The binder covers one face of a helix in a MazG-like family protein from Bacillota, a strip that runs from charged side chains around a tryptophan to a largely hydrophobic patch edged by basic residues. The binder itself is a 66-residue minibinder that lays two helices along this strip. All structures and binding effects here are computed predictions, and experiments might show something different.

Target sequence: MIPGNQESGIAKNIKVIEWLKADLITSVSALFKAMLRGSEERLLDALAGLVITCYILGRRLGINFPRLDLKVEAKLRQGIDDDHEVERWYGDLSSLLNYLVEKKR

Starting binder sequence: NEAREQRKQIKEFLRKLRKIMIKHYEKNMKNPALDDESKEYHKSRFEELLEAVKEIFEILDEQDAQ

Each trial makes substitutions in the baseline, meaning the best design so far, and is compared with it.

In which direction does H42L push predicted binding? In the binder's second helix, His42 rests against the target's Glu18 and Trp19. The push is downward, so the baseline stays. The variant cannot be placed reliably on the target; leucine may be a poor substitute for a flat, polar ring beside these residues.

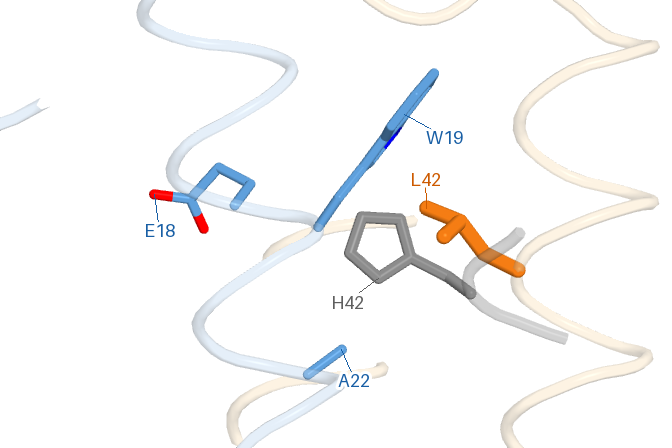
H42L, overlaid on the earlier design's pose, with the old side chain gray, the new one orange and target Glu18, Trp19 and Ala22 blue. These views use one predicted model apiece and draw its polar contacts as dashes; the text follows the consensus of the predictions, so the two can differ.

Does E37D make this a weaker binder? Binder Glu37, early in the second helix, forms a salt bridge with target Lys15 and touches Trp19. Yes, it is predicted to be weaker, and glutamate stays. No dependable complex emerges, but since aspartate keeps the charge, its shorter reach is a plausible cause.

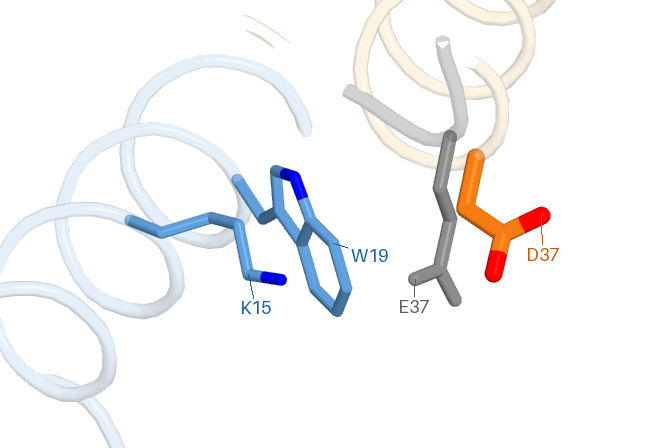
E37D beside target Lys15 and Trp19.

How does the A52N variant stack up against the baseline? Binder Ala52, in the second helix, sits against target Ser29. The variant is far ahead in predicted binding and becomes the baseline. Asn52 lies against target Ser29 and Lys33 and hydrogen-bonds to both, which a methyl group cannot do and which probably explains the gain. Elsewhere, binder Leu49 picks up target Thr26, while binder Ile20 and His24 let go of target Ile25.

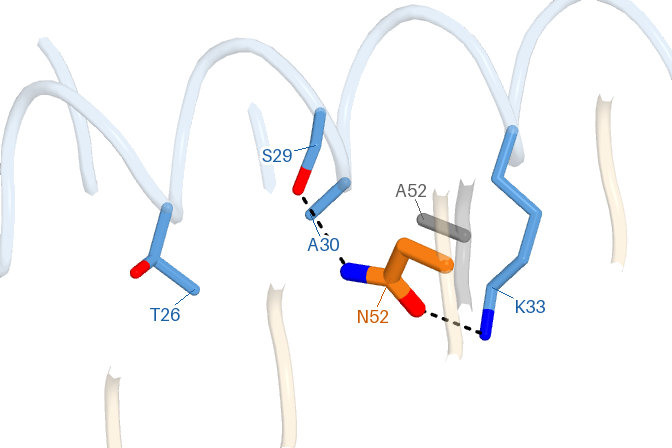
A52N among target Thr26, Ser29, Ala30 and Lys33.

With K27R and S38T, is binding tightened or loosened? Binder Lys27, in the first helix, pairs with target Glu18 near the like-charged Lys21. Binder Ser38, in the second, touches target Lys15 and hydrogen-bonds to Trp19. Binding is greatly loosened, by the look of the prediction, and both are dropped. Either larger side chain might crowd this region, but the bound arrangement is uncertain and neither can be singled out.

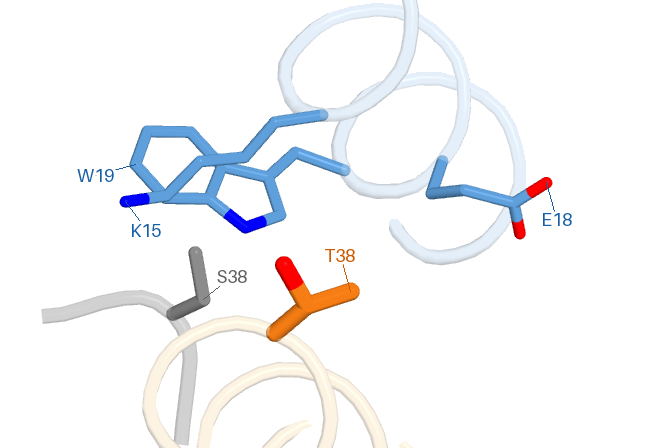
S38T near target Lys15, Glu18 and Trp19.

Which way do H24N and A33V push binding? Binder His24, in the first helix, hydrogen-bonds to the backbone of target Glu18 and touches Lys21 and Ala22, while binder Ala33, in the loop, has no lasting contact. Predicted binding goes sharply downward, and the baseline holds. Asn24 only grazes target Glu18 and Ala22, and binder Asn28 loses its hold on Glu18. Val33 stays clear of the target, so losing histidine is the likelier cause, though a loop effect is possible.

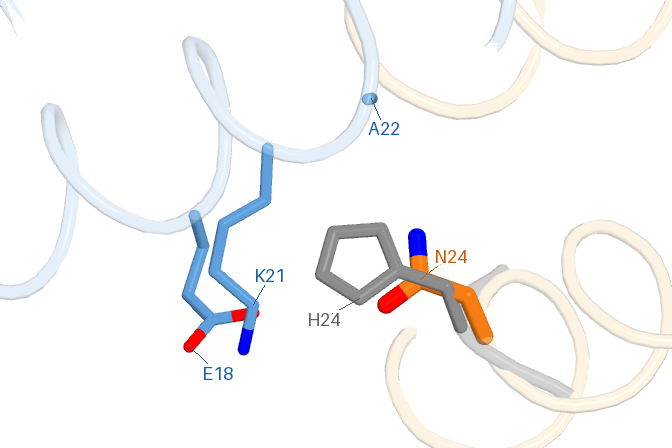
H24N with target Glu18, Lys21 and Ala22.

Do K27T and L49M weaken the binder? Lys27 supplies a salt bridge to target Glu18, and Leu49, in the binder's second helix, covers target Ile25, Thr26 and Ser29. Yes, computed binding is much weaker, and neither is kept. Thr27 makes no persistent contact, and Met49 retains Ile25 and Thr26 but misses Ser29. The lost charge pair, the altered fit or both may be responsible.

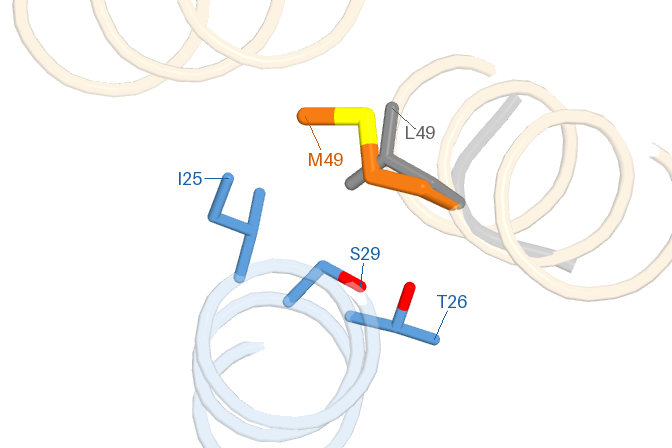
L49M beside target Ile25, Thr26 and Ser29.

How does the variant with M21A and N28D compare with the baseline? In the binder's first helix, Met21 lies over target Ala22 and Ile25, and Asn28 hydrogen-bonds to target Glu18. It falls behind in predicted binding and is set aside. Ala21 scarcely reaches Ile25, Asp28 puts a negative charge near Glu18, and binder His24 loses Glu18 too. Both a hydrophobic gap and charge repulsion could contribute.

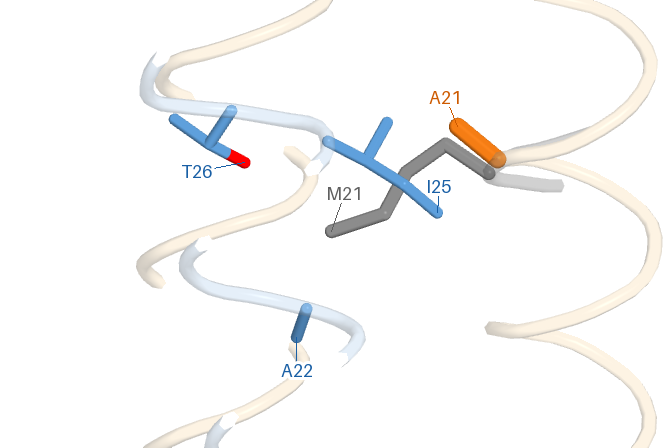
M21A near target Ala22, Ile25 and Thr26.

With R45L, does binding tighten or loosen? Binder Arg45, midway along the second helix, leans on target Ala22 and Asp23 and has a backbone hydrogen bond to Thr26. Seemingly neither, according to the prediction, so arginine remains. Leu45 keeps those same contacts, suggesting that they do not need arginine's charged tip. Other contacts shift without a clear net effect.

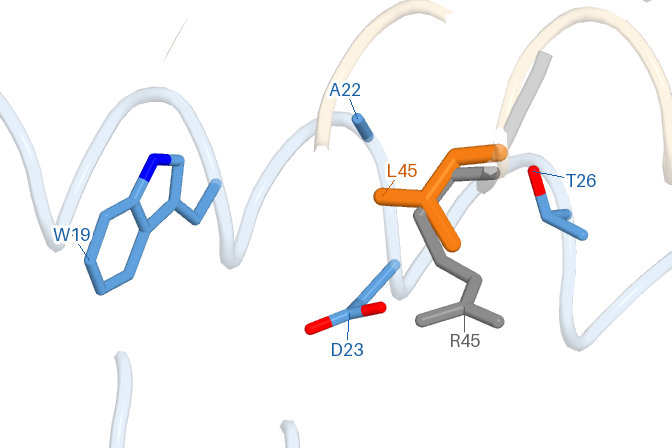
R45L among target Trp19, Ala22, Asp23 and Thr26.

In which direction do D35H and Y41H move binding? Asp35, in the binder's loop, pairs with target Lys15, though it is also near the acidic Glu7. Binder Tyr41, in the second helix, lies against target Trp19 and Asp23 and hydrogen-bonds to the latter. The predicted move is downward, and the pair is dropped. His35 only brushes Lys15, whereas His41 keeps the Trp19 contact and the bond to Asp23. The lost salt bridge is a likely cause, but this trial alone cannot separate the two.

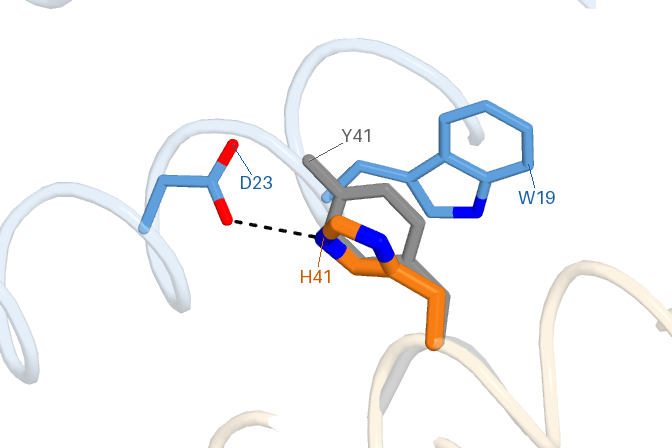
Y41H beside target Trp19 and Asp23.

Does Y41E make a weaker binder? It replaces the tyrosine ring that meets target Trp19 and Asp23. Yes, much weaker in the prediction, and the baseline stands. There is no trustworthy bound structure, but glutamate presumably gives up ring contact with Trp19 while bringing a negative charge toward Asp23.

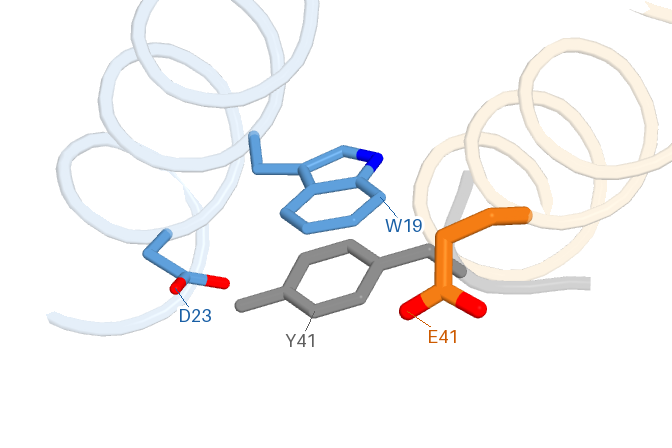
Y41E beside target Trp19 and Asp23.

How does M21W stack up against the baseline? The binder's flexible Met21 fits against target Ala22 and Ile25. The variant is far behind in modelled binding, so methionine stays. Its position on the target is unresolved; a bulky, rigid indole may simply not fit here.

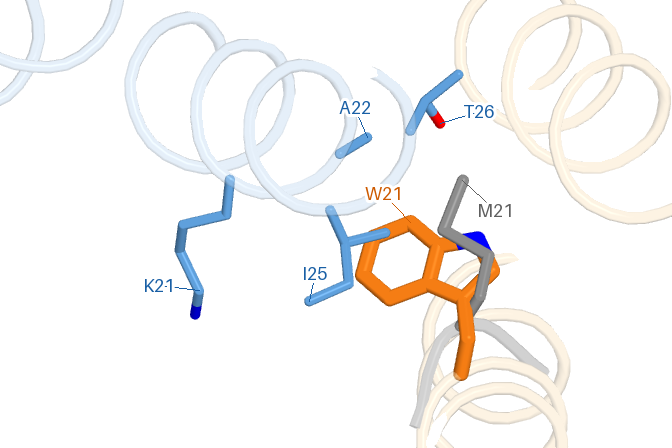
M21W among target Lys21, Ala22, Ile25 and Thr26.

With Y41H and E48K, is binding tightened or loosened? Binder Tyr41 contacts target Trp19 and Asp23, and binder Glu48, two turns along the helix, touches target Thr26. Tightened, by the look of the prediction, and both enter the baseline. His41 still touches Trp19 and bonds to Asp23, and it adds a hydrogen bond to the Trp19 backbone. Lys48 touches Thr26 as glutamate did. The new bond may explain the gain, although the pairing leaves the credit open.

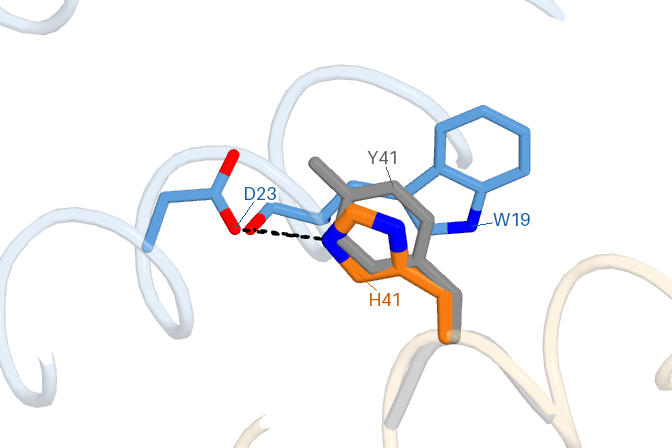
Y41H with target Trp19 and Asp23.

Which way does E37R push binding? Binder Glu37 pairs with target Lys15 and rests on Trp19. Downward, in the prediction, so glutamate is retained. The arginine finds no steady partner on the target, and Lys15 may repel it. Together with E37D, this suggests that both charge and length matter here.

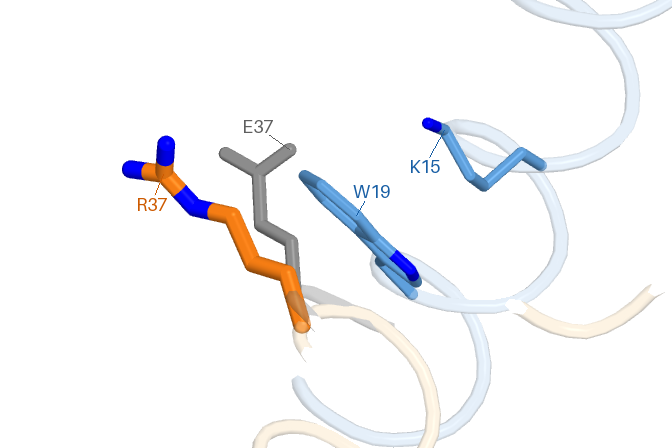
E37R near target Lys15 and Trp19.

Do L17Y and D35E leave the binder weaker? Leu17, in its first helix, nestles against target Ile25 and Val28, and its loop residue Asp35 pairs with target Lys15 near Glu7. Yes, it is expected to be far weaker, and both are discarded. No convincing complex is predicted. Tyrosine may be too large for the hydrophobic patch, or glutamate may misplace the loop's charge.

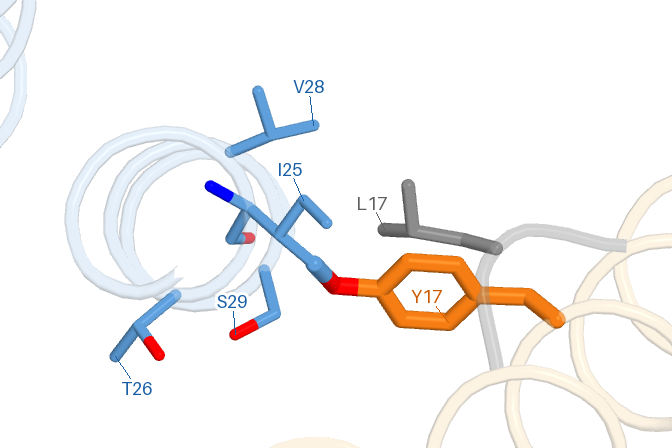
L17Y among target Ile25, Thr26, Val28 and Ser29.

How does H42L fare against a baseline that now carries Asn52, His41 and Lys48? Binder His42 still rests against target Glu18 and Trp19. The variant lands far behind in predicted binding, and histidine stays. Again it has no reliable placement, suggesting that gains elsewhere do not make this ring dispensable.

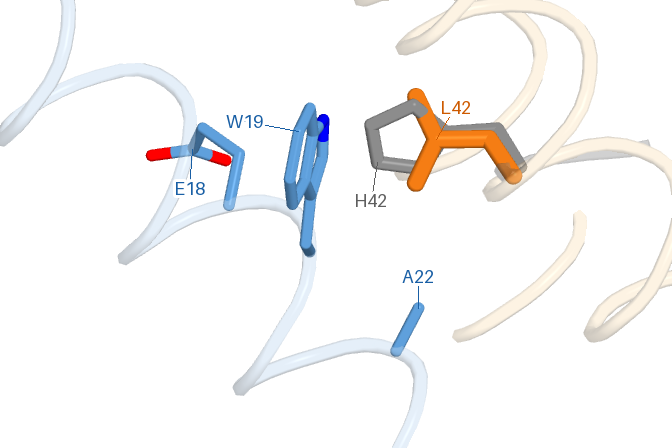
H42L beside target Glu18, Trp19 and Ala22.

With K48E, is binding tightened or loosened? Binder Lys48 touches target Thr26, and the substitution restores the starting residue. Tightened, according to the prediction, and this becomes the baseline. Glu48 also touches Thr26, so its own contacts do not explain the gain, though binder Arg45 now settles against target Asp23. This design differs from the A52N baseline only by Y41H, so His41 earns the credit for the earlier paired gain, and D35H probably caused the loss when it accompanied Y41H.

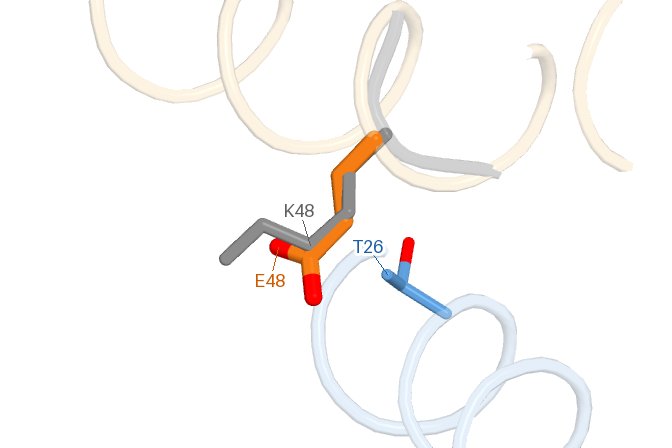
K48E beside target Thr26.

The best design of the series carries Y41H and A52N. It ranks far above the start in predicted binding, and its interface is modelled with confidence.

Final binder sequence: NEAREQRKQIKEFLRKLRKIMIKHYEKNMKNPALDDESKEHHKSRFEELLENVKEIFEILDEQDAQ

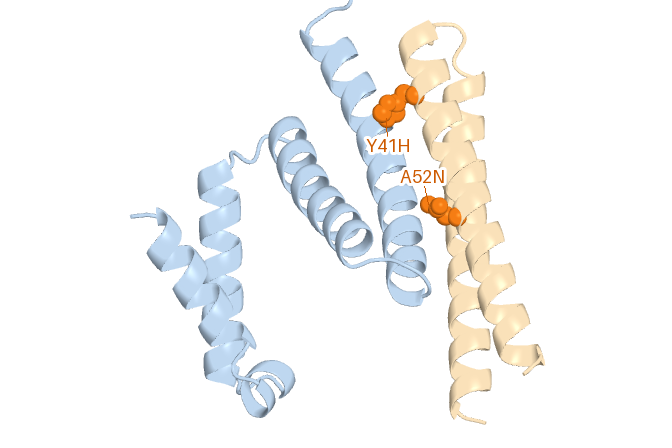
The whole final complex, with the target pale blue, the binder pale orange and the side chains changed by Y41H and A52N as orange spheres.

The predictions favor a binder that matches each part of this target helix. The clearest gains come from hydrogen-bonding side chains: asparagine at binder position 52 for target Ser29 and Lys33, and histidine at 41 for target Trp19 and Asp23. They also favor keeping binder His42 against target Glu18 and Trp19, and glutamate at 37, although its salt bridge to target Lys15 is absent from the final model. Paired trials give less direct support to binder His24, Lys27 and Asn28 around target Glu18, and to binder Asp35 and Ser38 near target Lys15.

Along the hydrophobic stretch, the favored design uses medium-sized nonpolar side chains, Leu17, Met21 and Leu49, around target Ile25. Binder Ile10, Phe13, Ile56, Ile59 and Leu60 cover the region of target Phe32 and Leu36 but are untested. Position 45 tolerates leucine, and 48 does better with glutamate than lysine. The predictions argue against tryptophan at 21, glutamate at 41, leucine at 42, and a shortened or positively charged side chain at 37.